Engineer: The target is a helix-turn-helix domain-containing protein from Devosia. Its site spans helices and loops, offering two arginines, several small polar residues and a methionine beside a proline.

Target sequence: MSQQQHHPTPAQIRAGRALVDWSQQELAGHSGIGRRTVAAYENGGNRVMPTSVVAMKEALERAGIRFSGEDEPEGVHRVPASREIPDRDVR

Starting minibinder, our first working design: MSKKEEEKEELKKIEFKIDKLAEESANYVEDLNEEGGISDEEAEKILDLLFEVFQNLYELIEKLIEELQ

The two are predicted to dock like this:
Amino acid sequence: MSQQQHHPTPAQIRAGRALVDWSQQELAGHSGIGRRTVAAYENGGNRVMPTSVVAMKEALERAGIRFSGEDEPEGVHRVPASREIPDRDVR
Amino acid sequence: MSKKEEEKEELKKIEFKIDKLAEESANYVEDLNEEGGISDEEAEKILDLLFEVFQNLYELIEKLIEELQ
Repeated sequence: MSQQQHHPTPAQIRAGRALVDWSQQELAGHSGIGRRTVAAYENGGNRVMPTSVVAMKEALERAGIRFSGEDEPEGVHRVPASREIPDRDVR
Repeated sequence: MSKKEEEKEELKKIEFKIDKLAEESANYVEDLNEEGGISDEEAEKILDLLFEVFQNLYELIEKLIEELQ
């Protein structure tokens, strides 16, 4: 049975947040979780509930972030509000 | 909505509540520590115990949801 939850890594969350120019507080607000929880996850903490990680992922996805799939190198991509991402999988 | 779908939805609501309680209790312990009411060592121990409880509750709920599939 391989029902895998596609949880972005701490680094991917931090990178995604940076790409949309959000503070940890802003990610917390958009995710509906506490800022301490965001900080704990980004620092590699092991006291973060899986449902909180999903909430952060979904908030960043709504803001235009796409996280690499399981079989891809670790990474994140952004679709800028005023420009398309340069010539890669998006174009 | 079928009876199984209603039970699954209820379990997911409980799962959400568990997540919020985990966050709220951690925040309270952190606030108490920052105010000087408990030591760093006491806060770390309490946070570890709380998370262990909430993680086990989450896993129980997930198992119950799986059994309704």

Analyst: All the structures and binding effects we discuss are predicted rather than measured.

Engineer: What is the net effect of E30D, in the binder's first helix?

Analyst: A large predicted loss. E30 rests against target R36, and the mutant has no reliable pose. Aspartate keeps the charge but is one carbon shorter, so reach may matter.

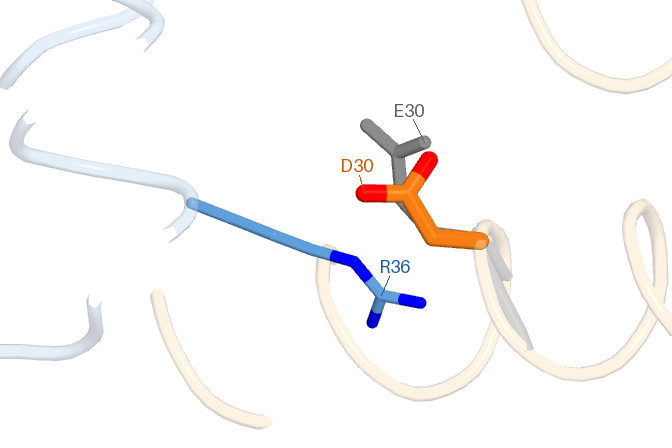
E30D overlaid on the earlier pose near target R36, with the old side chain gray, the new orange and the target blue. Here and below, any dashes link polar atoms that lie close in one sampled model; the text goes by what most predictions agree on, which may be fewer bonds.

Engineer: Tighter, looser or the same with D48Q and F51Y, in the second helix?

Analyst: Much looser, as modelled. D48 forms a salt bridge with target R47, while F51 lies against target R47, V48 and M49. The mutant cannot be placed confidently; either the lost charge or the added hydroxyl could be responsible.

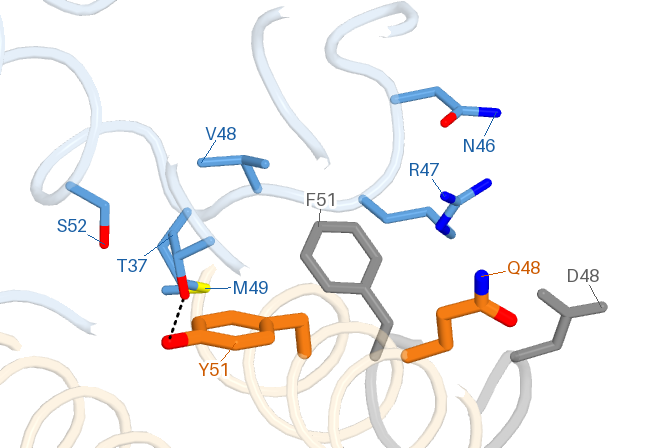
D48Q and F51Y near target R47, V48 and M49.

Engineer: Does E15T hold the target more tightly?

Analyst: Seemingly not; its predicted grip loosens. E15, in the first helix, touches target T51. Shorter, branched threonine may fit less well, though the mutant's pose is uncertain.

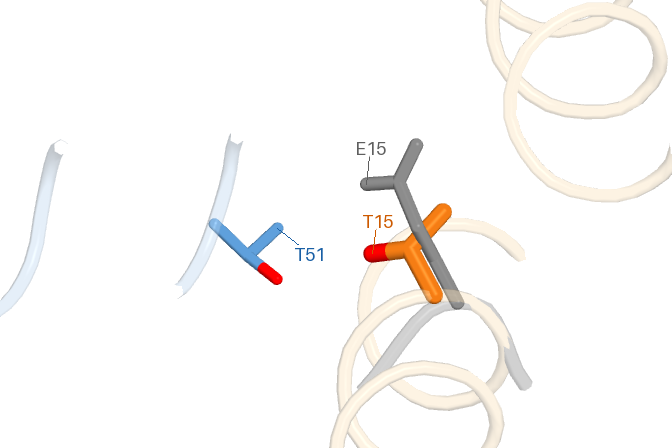
E15T beside target T51.

Engineer: Would E15I with D48E bind less well?

Analyst: Yes, far less well in the prediction. These positions originally meet target T51 and R47, and no dependable pose emerges. Keeping a negative charge at 48 is not enough here, but neither mutation can be blamed alone.

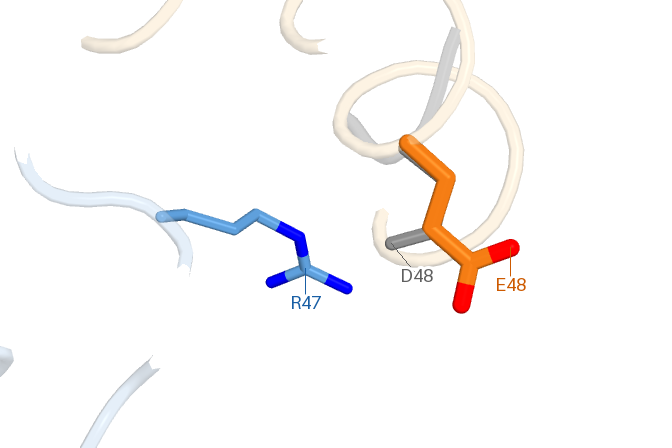
D48E overlaid on the earlier pose near target R47.

Engineer: Could E34K with D48S boost affinity?

Analyst: No, computed binding falls sharply. Both mutations remove acids that pair with target arginines, E34 with R36 and D48 with R47. Lysine might also repel R36, though the new arrangement is unresolved.

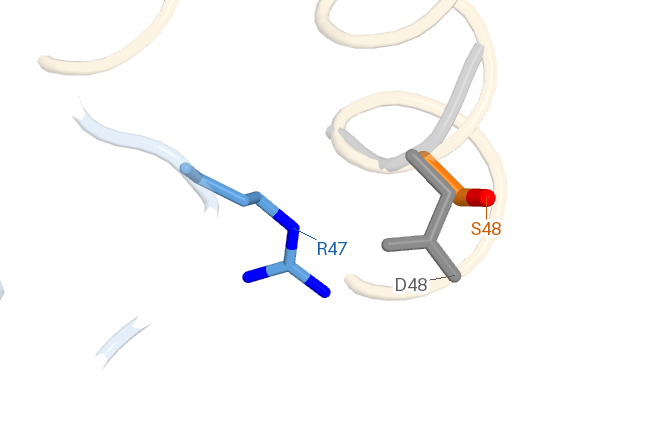
D48S overlaid on the earlier pose near target R47.

Engineer: What do E23Q and L47K do to binding overall?

Analyst: They bring a predicted gain, and both enter the working design. Q23 keeps hydrogen bonds to the target's G34 backbone and T37, adds one to S52, and packs against T37 instead of I33. Binder D19 also gains a bond to the S52 backbone. An amide can donate as well as accept hydrogen bonds, which may suit this polar patch. Binder K47 still touches target R47 despite their like charges, and neither mutation is isolated.

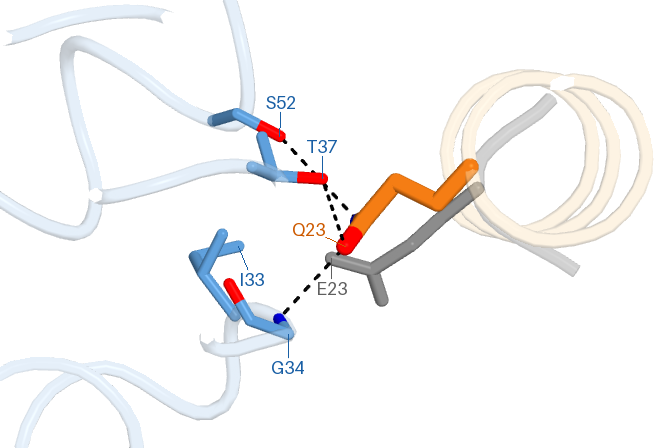
E23Q among target I33, G34, T37 and S52.

Engineer: Your verdict on D31W?

Analyst: Much looser, by prediction. The first helix loses D31's salt bridge to target R36, and tryptophan finds no lasting contact. Binder A22 and N27 also lose their contacts with target M49 and R36, respectively.

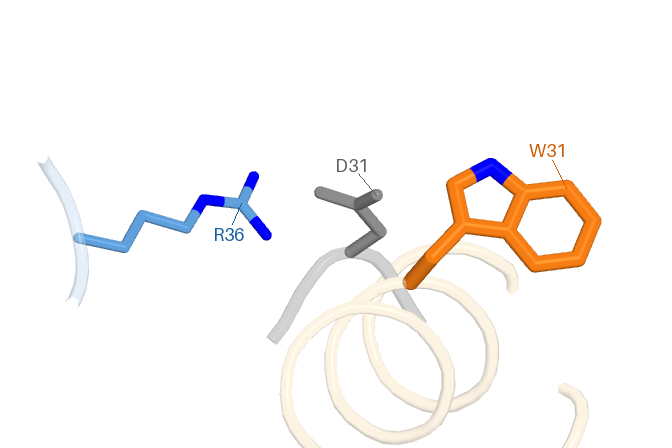
D31W near target R36.

Engineer: Does D31G grip more tightly?

Analyst: Seemingly not; its modelled grip loosens greatly. Glycine gives up the same salt bridge and contacts nothing steadily. Since large and tiny replacements both suffer, the missing carboxylate is the likely cause.

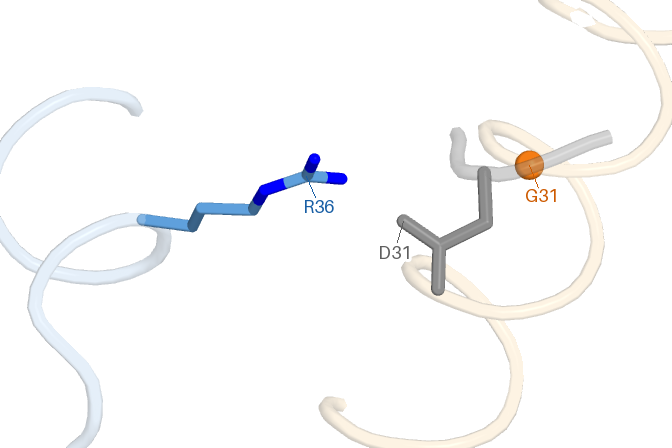
D31G near target R36.

Engineer: Would N27G with E30Q bind less well?

Analyst: Yes, predicted binding is weaker. G27 keeps the backbone hydrogen bond to target R36, and Q30 still touches that arginine but lacks the salt bridge E30 can make. The lost charge may matter, as may glycine's tendency to destabilize helices.

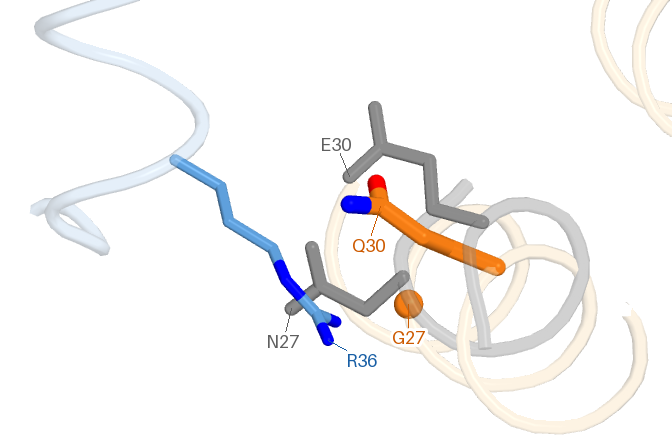
N27G and E30Q beside target R36.

Engineer: Could Q55M strengthen binding?

Analyst: Yes, it is expected to, and it joins the working design. Q55, in the second helix, only grazes target M49 and P50, whereas methionine settles against both. A flexible, nonpolar side chain probably matches that hydrophobic surface better than an amide.

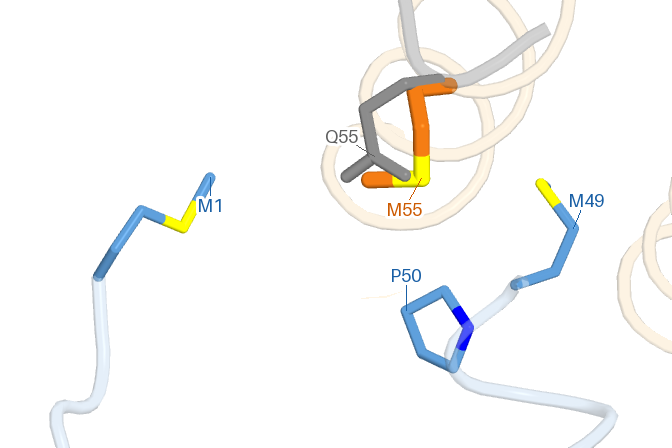
Q55M with target M1, M49 and P50.

Engineer: What is the net effect of Y58F with K63E?

Analyst: Essentially none is predicted, so neither is kept. F58 retains contact with target M49 and P50 while losing T51, suggesting the hydroxyl is dispensable. Binder position 63 makes no stable contact either way.

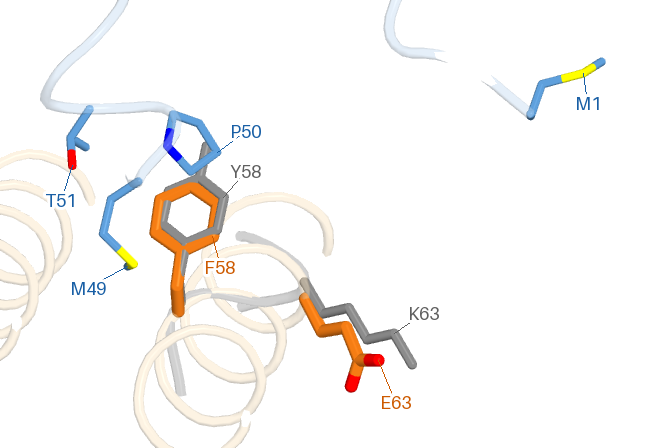
Y58F and K63E, with target M49, P50 and T51.

Engineer: Tighter, looser or the same for E30R with E44R?

Analyst: Far looser, as computed. R30 still touches target R36 but brings like charges together. R44 loses the salt bridge and backbone hydrogen bond to target R47. Binder N27 also loses its bond to R36, although E15 gains contact with target T51. Charge reversal probably suits these arginines poorly.

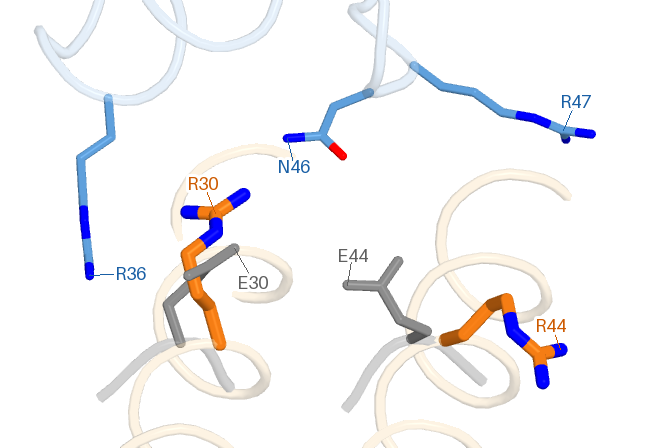
E30R and E44R with target R36, N46 and R47.

Engineer: Does F54V with Y58Q hold on more firmly?

Analyst: Seemingly not; the predicted hold is much weaker. Both original rings lie against target M49, and Y58 also reaches P50 and T51. Removing them plausibly strips away hydrophobic packing, but the mutant has no trustworthy pose.

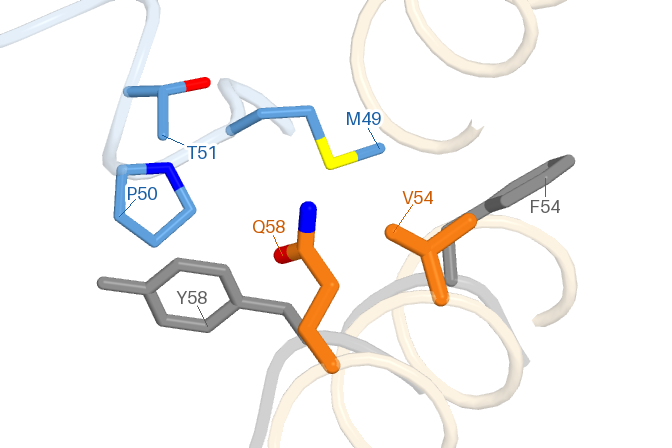
F54V and Y58Q near target M49, P50 and T51.

Engineer: Would N27M with E30R bind less well?

Analyst: Yes, far less well, by prediction. N27 and E30 both engage target R36, and the mutant's placement is uncertain. Both mutants containing E30R fare badly, which fits charge repulsion, though each carries another mutation.

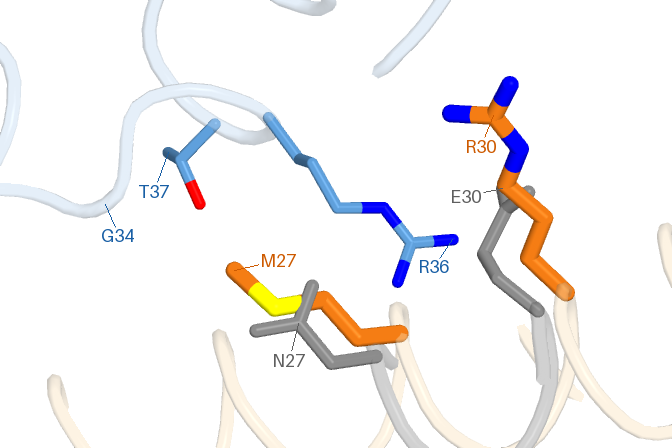
N27M and E30R near target G34, R36 and T37.

Engineer: Could A22S boost affinity?

Analyst: No, modelled binding stays about level, so alanine remains. The more polar serine only brushes target M49, where alanine packs. Binder I18 gains contact with M49, perhaps compensating.

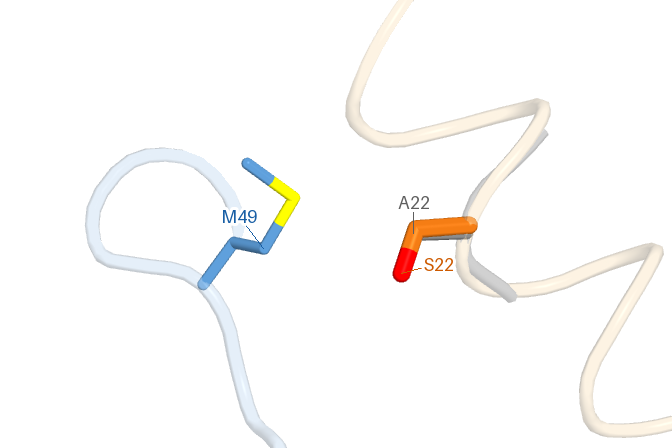
A22S beside target M49.

Engineer: What is the net result of F16L with N27D?

Analyst: A predicted gain, and the working design takes both. L16 meets target T51, where F16 has no steady contact. D27 keeps the backbone hydrogen bond to target R36 and adds a salt bridge. Meanwhile, binder Q23 gains contact with target I33, and Y58 loses target T51. The added charge pairing, the new packing or both could explain the gain.

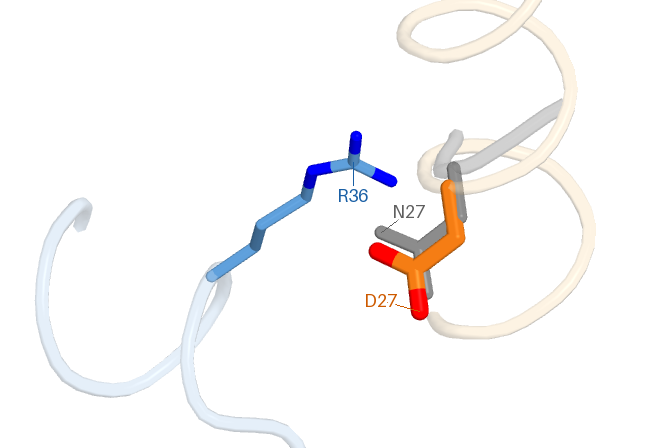
N27D beside target R36.

Engineer: Your verdict on A22Y with K47D?

Analyst: Much looser in the model. Y22 still touches target M49 and adds a hydrogen bond to the target's R47 backbone. D47 stays against R47 without lysine's like charge. Binder D19 loses packing against target S52, but these contacts do not readily explain so large a drop.

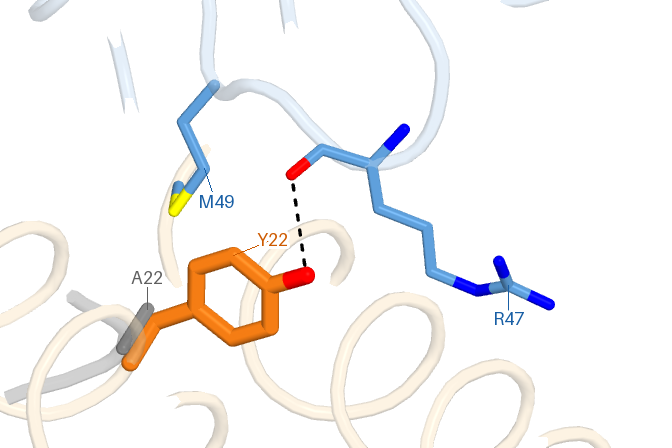
A22Y near target R47 and M49.

Engineer: Does M1P with A43K hold more tightly?

Analyst: Seemingly not; its predicted grip stays similar, and neither is adopted. Neither binder position, in the opening loop and second helix, contacts the target steadily before or after. Binder Q23, E34 and F54 lose contacts with target I33, R36 and M49, respectively, so the level result is not fully explained.

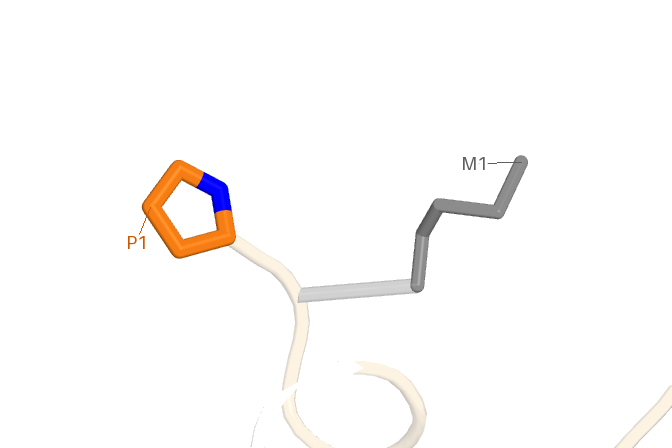
Binder M1P, with the old binder overlaid on the new pose and no target residue close enough to draw.

Engineer: Would E34L with F51L bind less well?

Analyst: Yes, weaker binding is predicted. L34 merely grazes target R36, giving up a salt bridge. L51 keeps target R47 but loses V48 and M49, perhaps because it covers less surface than a ring. Binder L16's contact with target T51 and D27's salt bridge also disappear.

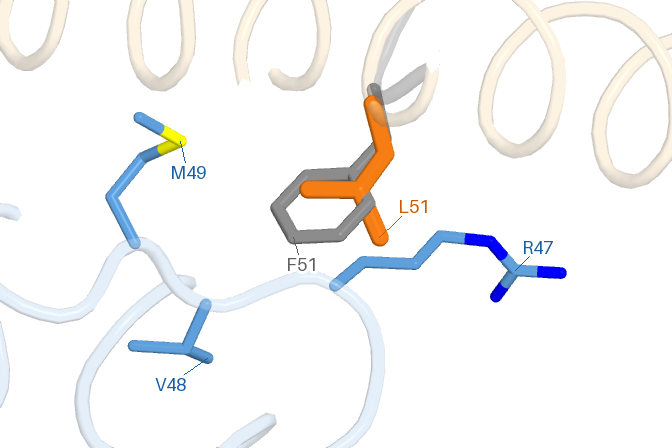
F51L beside target R47, V48 and M49.

Engineer: Which design comes out best overall?

Analyst: The one carrying F16L, E23Q, N27D, L47K and Q55M. It is predicted to bind far better than the start, with a confidently modelled interface.

Final sequence: MSKKEEEKEELKKIELKIDKLAQESADYVEDLNEEGGISDEEAEKIKDLLFEVFMNLYELIEKLIEELQ

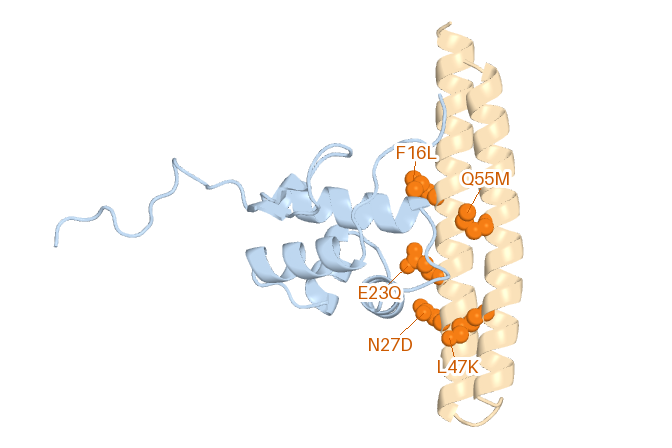
The final complex, with the target pale blue, the binder pale orange and side chains that differ from the start as orange spheres.

Engineer: What does this target want from a binder?

Analyst: The predictions favor acids around its arginines: binder D27, E30, D31 and E34 at target R36, and binder E44 and D48 at target R47. Single mutations make the clearest case for aspartate at 31 and the longer glutamate at 30.

They also favor a nonpolar surface over target M49 and P50, built from binder A22, F51, F54, M55 and an aromatic ring at 58. Nearby, binder D19 and Q23 supply hydrogen bonds to the patch formed by target G34, T37, T51 and S52, while binder L16 rests against T51.

They disfavor removing or reversing those acids, shrinking the aromatic side chains, and combining tyrosine at 22 with aspartate at 47. Much of that evidence comes from paired mutations, so it supports the overall pattern more firmly than any single residue choice.